# Reading a nanobody interface on a DUF1320 domain, side chain by side chain

The surface this binder covers is mostly helical. At its center lies a greasy patch made by the target's Ala33, Phe36, Leu40, Leu63, Leu67, Leu91 and Ile98. Around it sit groups that can pair with charged or polar partners: Asn39, Arg87, Glu95 and Arg99. Pro43 and Tyr44 lie at one edge, and Tyr106 is in a loop.

The target is a DUF1320 domain-containing protein from Candidatus Bathyarchaeota. The binder is a nanobody, a single antibody domain that makes contact mainly through three loops, CDR1 to CDR3. Residues are numbered sequentially along each chain shown. The structures and outcomes here all come from a structural model: they are likely, but nobody has verified them by measurement.

Target sequence: MGYASLEMVKERLGLDPSDTSRDEVLQAKIASADAFIDNLLKPYVEVPLANPPQMVRDASADLAAALFEEDRLAGGGGSQDKIHVWRRRALEALEAYIRETFGGYYTSTESLKGGGVG

Starting binder sequence: QVQLQESGGGLVQAGGSLRLSCAASGNTSSIIRMGWYRQAPGKEREFVAGILRDITKYADSVKGRFTISRDNAKNTVYLQMNSLKPEDTAVYYCAAIVIEGLKIYWGQGTQVTVSS

Co-folded model of the target and the binder:
Amino acid sequence: MGYASLEMVKERLGLDPSDTSRDEVLQAKIASADAFIDNLLKPYVEVPLANPPQMVRDASADLAAALFEEDRLAGGGGSQDKIHVWRRRALEALEAYIRETFGGYYTSTESLKGGGVG
Amino acid sequence: QVQLQESGGGLVQAGGSLRLSCAASGNTSSIIRMGWYRQAPGKEREFVAGILRDITKYADSVKGRFTISRDNAKNTVYLQMNSLKPEDTAVYYCAAIVIEGLKIYWGQGTQVTVSS
Repeated sequence: MGYASLEMVKERLGLDPSDTSRDEVLQAKIASADAFIDNLLKPYVEVPLANPPQMVRDASADLAAALFEEDRLAGGGGSQDKIHVWRRRALEALEAYIRETFGGYYTSTESLKGGGVG
Repeated sequence: QVQLQESGGGLVQAGGSLRLSCAASGNTSSIIRMGWYRQAPGKEREFVAGILRDITKYADSVKGRFTISRDNAKNTVYLQMNSLKPEDTAVYYCAAIVIEGLKIYWGQGTQVTVSS
């Protein structure tokens, strides 16, 4: 089981949840999305995440949907706008997760306020 | 569709410094993170340093000695390596994580050799 469920991805794509005809392809897209997420997170935390927070799960679904929509686009369907929206939203979620969880370790400078300390 | 070209490797005495550069070309607007990895003979490739926007991350073994920085105008990242140790001897690889297609691109590597 990946970070995203098939239901989450089908919802984004407008697919009927009971239609299982694309499940194998969708699961492969989720696996690809999760591998990408893991590569991005690996410097910060042990991957795969045992209990992925909802924002990581949502990012996986967005990226998997984007990968599937790229296939549709190649076949003459699909929407470049949806691909862009899903990619941007996923990146924002993953960046926020990293920053909120790990990003406080490095500050470029700590300015002394007017009453500075020696 | 991203090409990475490393430079700046070489032979240096322990305690010395080197600055590695990695210039990215091609579809660079899709790059979301750039970083450095290294591989010593007989060992697996390991993460060294990475930069995601303004968030930097370092392997524990290099903290305080190495600094990653980025010049967005040149699509180039740098690794300033100070206080080098023989244990830092490795081939250093630049990597770019790209959102388009969910891919990772690697440079050809540049050799760093630190003599005692």

In the starting model, CDR1 and CDR3 cover the greasy patch, while CDR2 faces Glu95, Ile98 and Arg99. Each round below changes the running best, and a change is kept only if the new design is predicted to be better.

## p.Arg33Leu/p.Gly101Leu

Could you check whether p.Arg33Leu/p.Gly101Leu gives the target a stronger partner than the starting design? In CDR1, the binder's Arg33 hydrogen-bonds to the backbone of the target's Asn39 and rests against Leu40. In CDR3, Gly101 only grazes Leu67, Glu70 and Arg87.

No, a much weaker one is predicted, and the starting design stays. The model finds no reliable placement for either leucine. Losing Arg33's charge and polarity may contribute, but the two substitutions cannot be separated.

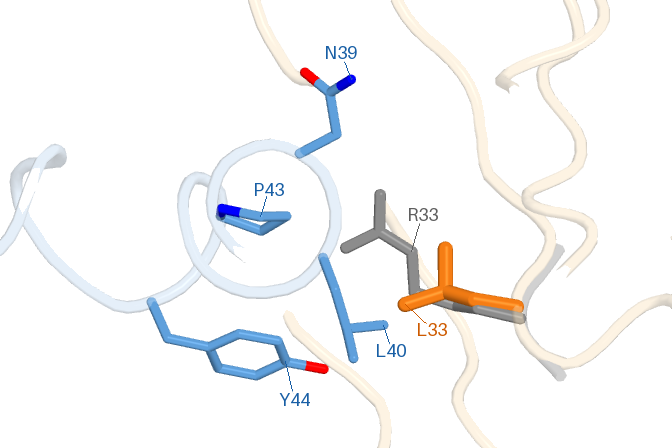
Close-up of p.Arg33Leu near the target's Asn39, Leu40, Pro43 and Tyr44, with the old side chain gray, the new one orange and the target blue. Here and below, any dashes link polar atoms that lie close in one sampled model; some don't hold up in repeat predictions, and the text doesn't count them.

## p.Ile55Met

For the p.Ile55Met variant, what is the direction of any change in binding? The binder's Ile55, in CDR2, touches the target's Ile98 and Arg99.

Upward: binding is predicted to improve, and Met55 joins the running best. It keeps both contacts and adds Glu95. Methionine's longer, flexible side chain probably helps it reach all three.

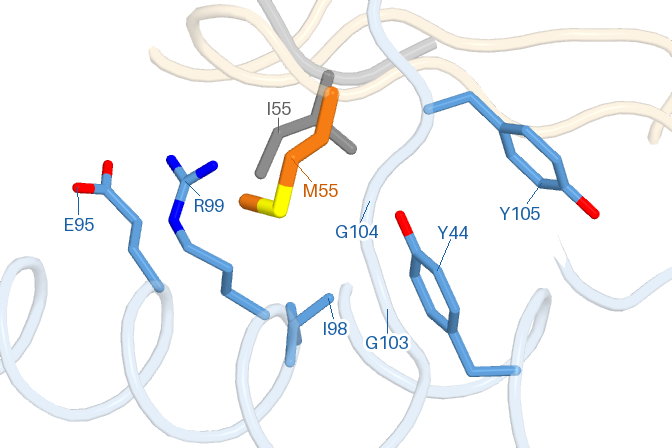
Close-up of p.Ile55Met near the target's Tyr44, Glu95, Ile98, Arg99 and Tyr105.

## p.Asp54Trp

Which direction does binding move with p.Asp54Trp? The binder's Asp54, in CDR2, forms a salt bridge, a pairing of opposite charges, with the target's Arg99.

Downward, the model predicts, so Asp54 remains. With Trp54 the salt bridge is gone, and the only contact noted is a hydrogen bond between its backbone and that of the target's Thr107. The large aromatic ring seems to gain nothing that makes up for the lost charge pair.

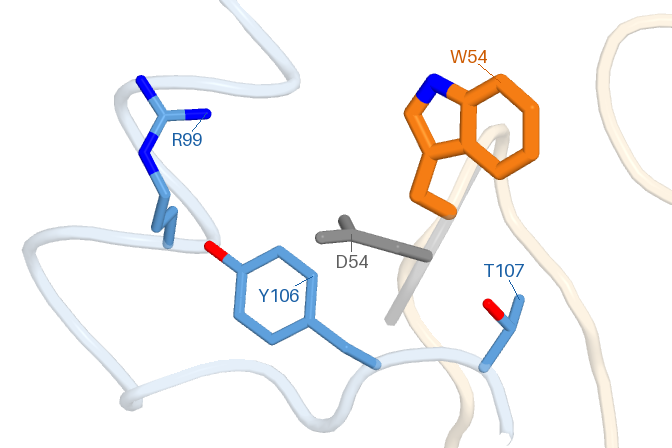
Close-up of p.Asp54Trp near the target's Arg99, Tyr106 and Thr107.

## p.Ile32Phe/p.Thr56Ala

Would p.Ile32Phe/p.Thr56Ala make a stronger partner than the running best? The binder's Ile32, in CDR1, touches the target's Phe36, Leu40 and Leu91. Thr56, in CDR2, makes only slight contact with Tyr105 and Thr107.

No, a far weaker one is expected, and neither substitution is kept. Phe32 still meets Leu40 and Leu91 but loses Phe36, and the binder's Ile99 loses Phe36 too. Ala56 now touches Tyr106. Phenylalanine may be too bulky for the space Ile32 fills, though the pair leaves that unproven.

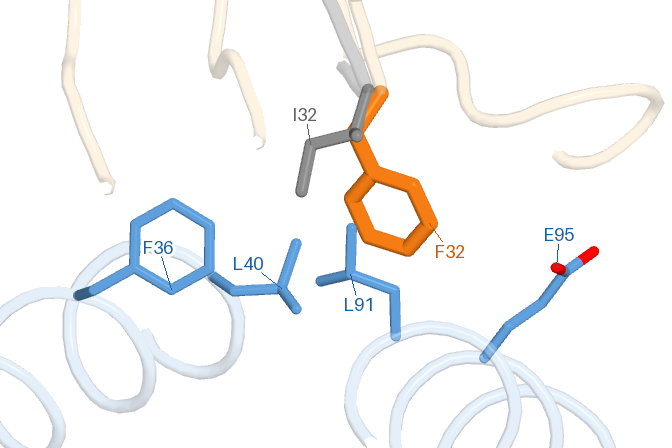
Close-up of p.Ile32Phe near the target's Phe36, Leu40, Leu91 and Glu95.

## p.Ile32Arg/p.Leu102Ile

In which direction does p.Ile32Arg/p.Leu102Ile shift binding to the target? Ile32 has the three greasy contacts just described. The binder's Leu102, in CDR3, sits against the target's Ala33, Phe36, Leu63 and Leu67.

Downward: binding is predicted to deteriorate sharply, and the running best is unchanged. Neither new side chain has a dependable position in the model. A charged arginine is a poor match for greasy neighbors, which may be part of the cause, but this round cannot divide the blame.

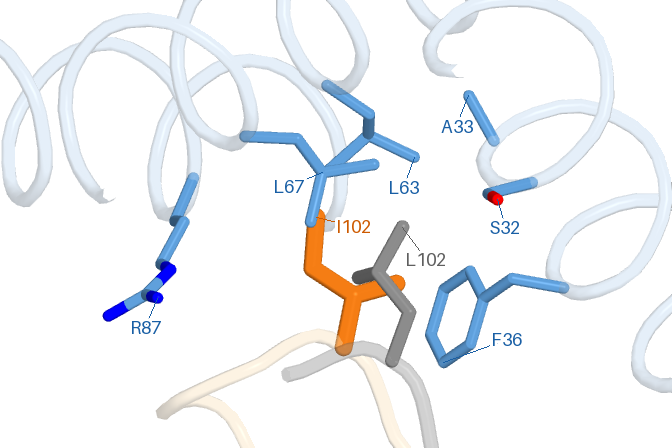
Close-up of p.Leu102Ile near the target's Ser32, Ala33, Phe36, Leu63, Leu67 and Arg87.

## p.Ile99Asp

Where does binding go with p.Ile99Asp? The binder's Ile99, in CDR3, lies against the target's Phe36, Arg87 and Leu91.

Steeply downward, by prediction, and Ile99 stays. Asp99 touches only Leu91, and the binder's Arg33 also loses Leu40. A negative charge is probably poorly suited to a spot lined by Phe36 and Leu91, even with Arg87 nearby.

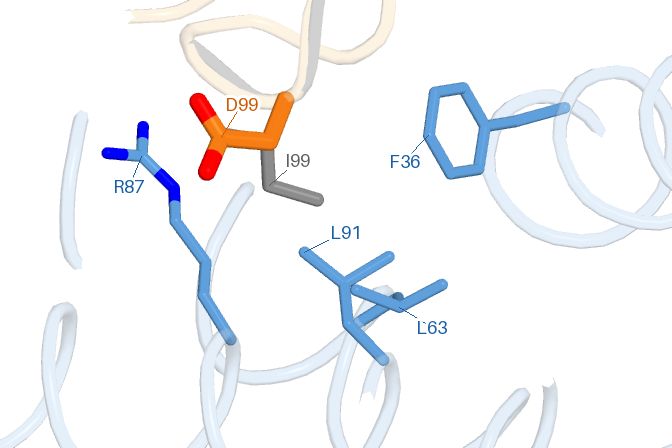
Close-up of p.Ile99Asp near the target's Phe36, Leu63, Arg87 and Leu91.

## p.Arg33Ile

Is the p.Arg33Ile variant a stronger partner for the target? In the running best, the binder's Arg33 rests against the target's Leu40, with no hydrogen bond to Asn39 listed.

No, a weaker one is predicted, so Arg33 is retained. Ile33 touches Leu40 just as arginine did, so the contacts do not explain the drop. Loss of the positive charge is one possible reason.

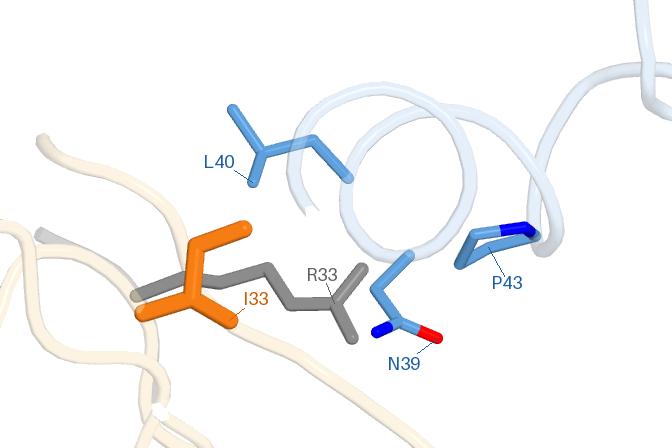
Close-up of p.Arg33Ile near the target's Asn39, Leu40 and Pro43.

## p.Leu52Phe/p.Ile104Glu

What change in binding, if any, comes with p.Leu52Phe/p.Ile104Glu? The binder's Leu52, in CDR2, touches the target's Glu95. Ile104, in CDR3, touches Asn39.

Upward: an improvement is predicted, and both substitutions are carried forward. Phe52 reaches Leu40, Glu95 and Ile98, while Glu104 hydrogen-bonds to Asn39. The binder also shifts: Ile32 and Ile97 lose Leu40, Glu100 loses Arg87, and Asp54 comes close to the like-charged Glu95. A larger greasy surface at 52 and a polar partner for Asn39 both make sense, but neither can be credited alone.

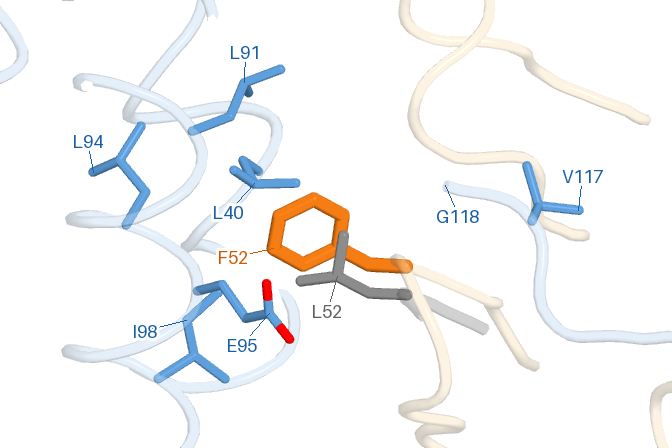
Close-up of p.Leu52Phe near the target's Leu40, Leu91, Leu94, Glu95 and Ile98.

## p.Ile32Val/p.Asp54Tyr

Which way does binding move with p.Ile32Val/p.Asp54Tyr? The binder's Ile32 now touches the target's Phe36 and Leu91. Asp54 keeps its salt bridge with Arg99 but sits near Glu95, whose charge repels it.

Nowhere; it is predicted to stay about flat, and the running best stands. Val32 keeps both contacts, and Tyr54 exchanges its charge interactions for contact with Tyr106. The binder shifts again, with Phe52 gaining Leu91 and Met55 losing Arg99. Tyr54's aromatic contact may offset the lost salt bridge.

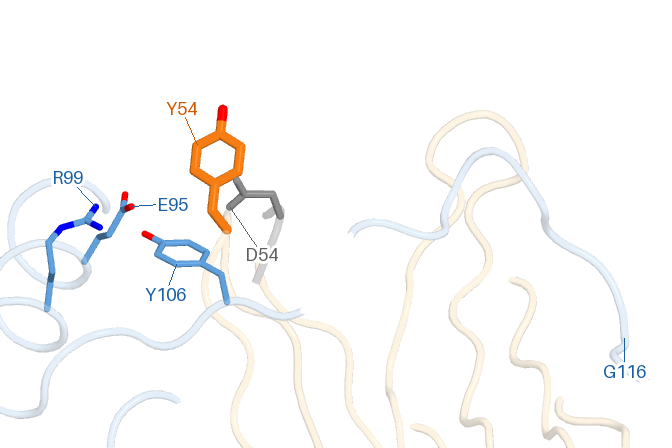
Close-up of p.Asp54Tyr near the target's Glu95, Arg99 and Tyr106.

## p.Ile97Ala

Does p.Ile97Ala give the target a better partner than the running best? The binder's Ile97, in CDR3, touches the target's Phe36 and Asn39.

Yes, a stronger one is predicted, and Ala97 is carried forward. It keeps Phe36 but gives up Asn39. Elsewhere, Ile32 regains Leu40 while Phe52 loses it. The contact list alone does not account for the gain; a smaller side chain may relieve crowding.

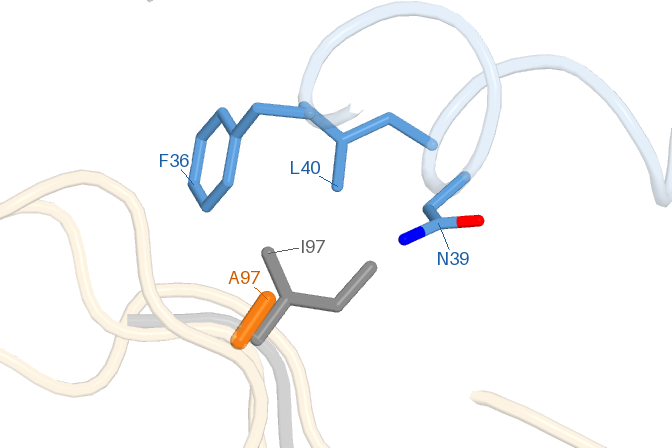
Close-up of p.Ile97Ala near the target's Phe36, Asn39 and Leu40.

## p.Gly101Leu/p.Leu102Phe

With p.Gly101Leu/p.Leu102Phe, does binding strengthen or weaken? The binder's Gly101 still only skims the target's Leu67, Glu70 and Arg87, while Leu102 fills the pocket of Ala33, Phe36, Leu63 and Leu67.

Downward: a severe loss is predicted, and both original residues stay. Phe102 keeps all four contacts, Ile99 gains Leu63 and Glu100 gains Arg87, yet Leu101 finds no lasting contact. The listed contacts do not explain the loss. Added bulk at two neighboring positions is a possible cause.

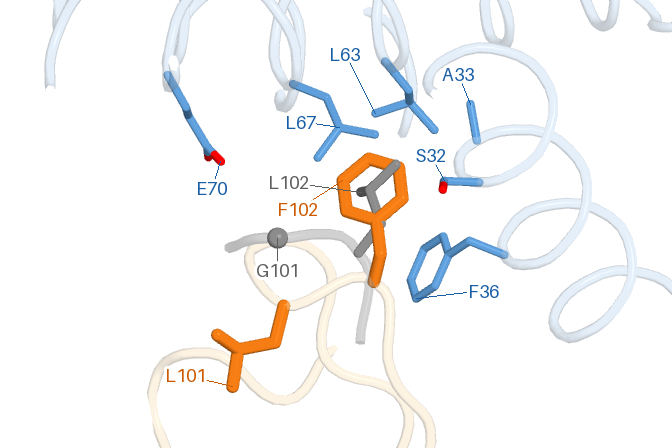
Close-up of p.Gly101Leu/p.Leu102Phe near the target's Ser32, Ala33, Phe36, Leu63, Leu67 and Glu70.

## p.Phe52His/p.Met55Ile

What does p.Phe52His/p.Met55Ile do to binding? The binder's Phe52 touches the target's Leu91, Glu95 and Ile98, and its Met55 touches Glu95, Ile98 and Arg99.

It moves far downward in the model, so Phe52 and Met55 remain. His52 has no lasting contact, and Ile55 makes only weak ones with Tyr44, Glu95 and Arg99. Arg33 gains a hydrogen bond to the backbone of Leu40, and Glu100 gains Arg87, without rescuing the design. The combined loss of greasy contact is a likely reason.

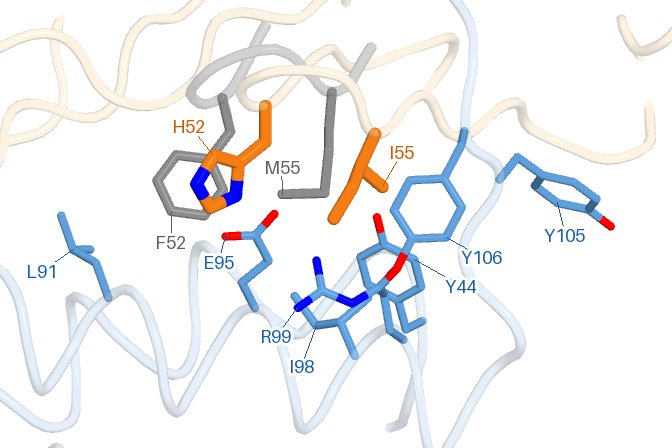
Close-up of p.Phe52His/p.Met55Ile near the target's Tyr44, Leu91, Glu95, Ile98 and Arg99.

## p.Arg53Ser/p.Met55Leu

Might p.Arg53Ser/p.Met55Leu yield a stronger partner? The binder's Arg53, in CDR2, touches the target's Glu95 and forms a salt bridge with it. Met55 has the same three contacts as before.

No, an equivalent one is predicted, and the running best is kept. Ser53 still touches Glu95 and hydrogen-bonds to it, while Leu55 keeps Ile98 and Arg99 but loses Glu95. The new pair probably preserves enough of the polar and greasy character.

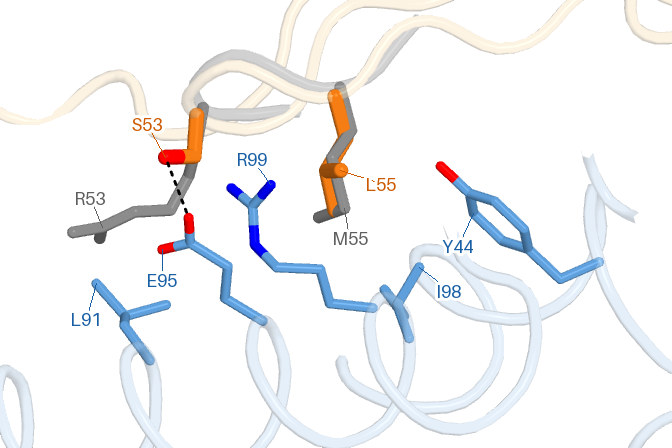
Close-up of p.Arg53Ser/p.Met55Leu near the target's Tyr44, Leu91, Glu95, Ile98 and Arg99.

## p.Arg33Leu/p.Phe52His

For p.Arg33Leu/p.Phe52His, which way does binding to the target change? The binder's Arg33 rests against the target's Leu40, and Phe52 covers Leu91, Glu95 and Ile98.

Downward, and by a wide margin, according to the model; neither substitution is kept. Leu33 still meets Leu40. His52 hydrogen-bonds to Glu95 but loses Leu91 and Ile98. The binder shifts, Met55 loses Ile98, Asp54 moves away from Glu95, and Glu100 gains Arg87. One polar bond may not replace Phe52's greasy contacts, though the loss of Arg33 is mixed in.

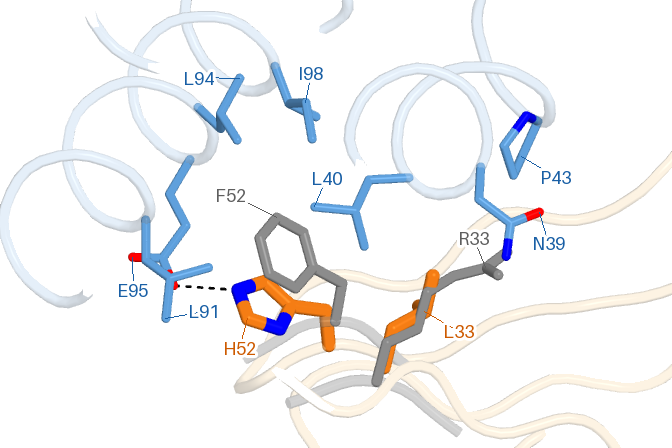
Close-up of p.Arg33Leu/p.Phe52His near the target's Asn39, Leu40, Leu91, Glu95 and Ile98.

## p.Ile99Gln

Which direction does p.Ile99Gln take binding? The binder's Ile99 touches the target's Phe36, Arg87 and Leu91.

Downward, by prediction, so isoleucine stays. Gln99 keeps Arg87 and Leu91, and its backbone hydrogen-bonds to Arg87, but Phe36 is lost. A polar side chain is probably a poorer match for this greasy spot.

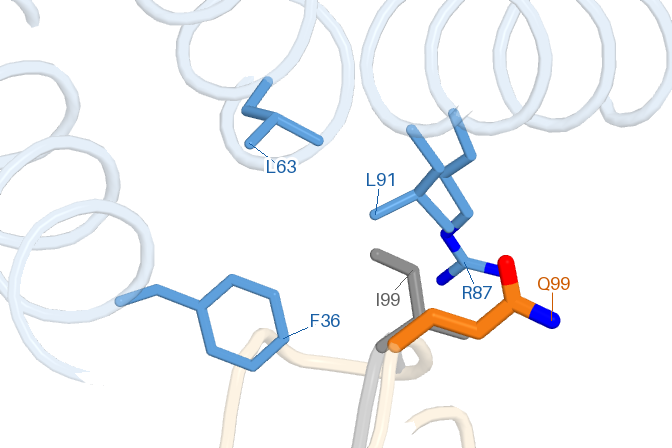
Close-up of p.Ile99Gln near the target's Phe36, Leu63, Arg87 and Leu91.

## p.Leu102Ile

Taken alone, does p.Leu102Ile make a stronger partner than the running best? The binder's Leu102 touches the target's Ala33, Phe36, Leu63 and Leu67.

No, a weaker one is predicted, and Leu102 remains. Ile102 keeps every contact and adds Ser32, while Glu100 gains Arg87, so the contacts do not explain the result. The two side chains are equally greasy but differently shaped, which may matter in this pocket.

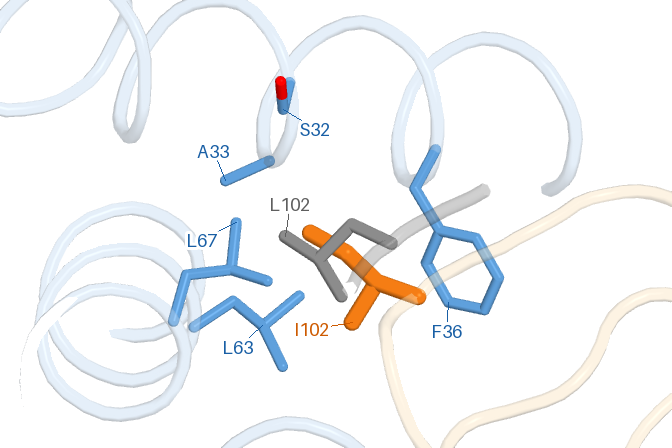
Close-up of p.Leu102Ile near the target's Ser32, Ala33, Phe36, Leu63 and Leu67.

## p.Asp54Tyr

How does binding respond to p.Asp54Tyr by itself? The binder's Asp54 pairs with the target's Arg99 but lies close to the like-charged Glu95.

There is no clear change in either direction, the model predicts, and Asp54 is kept. Tyr54 touches Tyr106, and its backbone hydrogen-bonds to that of Thr107. Phe52 gains Leu40 and Leu94, and the backbones of the binder's Thr56 and the target's Tyr105 also bond. These gains may balance the lost salt bridge.

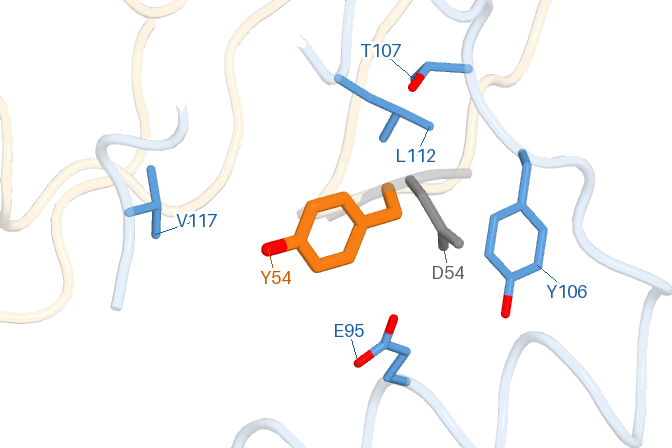
Close-up of p.Asp54Tyr near the target's Glu95, Tyr106 and Thr107, with the old binder laid onto the new pose.

## p.Arg33Lys

Where does p.Arg33Lys move binding? The binder's Arg33 rests against the target's Leu40.

Nowhere much; it is predicted to stay level, and Arg33 is kept. Lys33 also touches Leu40 and hydrogen-bonds to the backbone of Asn39, while Phe52 gains Leu40. Keeping the positive charge probably makes this a gentle exchange.

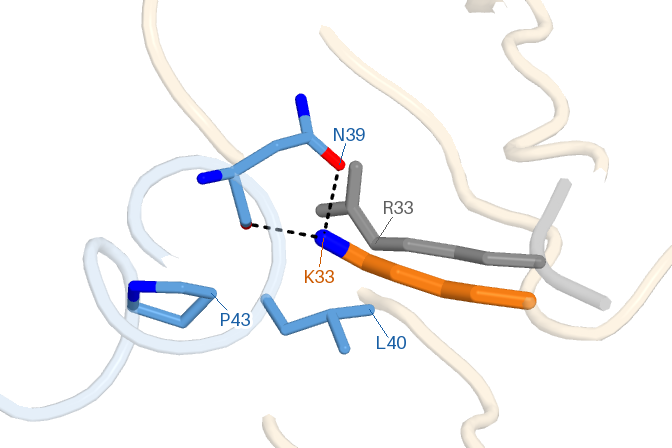
Close-up of p.Arg33Lys near the target's Asn39, Leu40 and Pro43.

## The design that stands at the end

The overall best is the design reached with p.Ile97Ala. It differs from the start by p.Leu52Phe, p.Ile55Met, p.Ile97Ala and p.Ile104Glu, and its predicted binding is far better.

Final binder sequence: QVQLQESGGGLVQAGGSLRLSCAASGNTSSIIRMGWYRQAPGKEREFVAGIFRDMTKYADSVKGRFTISRDNAKNTVYLQMNSLKPEDTAVYYCAAAVIEGLKEYWGQGTQVTVSS

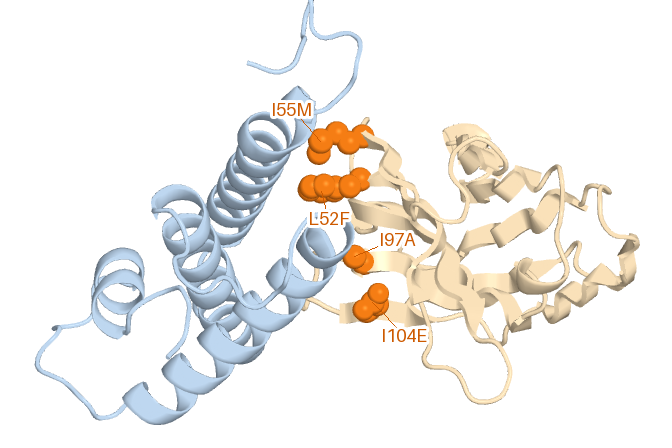
The whole final complex, with the target pale blue, the binder pale orange and the side chains that differ from the start shown as orange spheres.

## What this target wants from a binder

The predictions favor a greasy core with selected polar contacts around it. For the patch around the target's Phe36 and Leu91, they favor isoleucine at binder position 99; glutamine is worse and aspartate far worse. Leucine suits position 102, where even isoleucine costs binding. Position 32 appears to want a modest greasy side chain: valine holds level alongside Tyr54, while phenylalanine and arginine appear only in pairs that do far worse. Alanine is favored over isoleucine at 97.

Against Glu95, Ile98 and Arg99, methionine at 55 beats isoleucine, and leucine holds level alongside Ser53. Phenylalanine at 52 looks useful, but it arrived together with Glu104, and histidine there was tried only in failing pairs. Glu104 itself, facing Asn39, was never tested alone.

Position 33 favors a positive charge: lysine matches arginine, isoleucine is worse, and leucine appears only in pairs that do far worse. At 53, arginine or serine can engage Glu95, though serine was tried only with Leu55. At 54, aspartate and tyrosine come out level, while tryptophan loses ground, so aromaticity alone is not enough.

The predictions advise against putting polar or charged groups into the greasy core, and against assuming that preserved contacts mean preserved binding. Leucine at 101 also merits caution, since both pairs containing it fare far worse, although neither isolates its effect.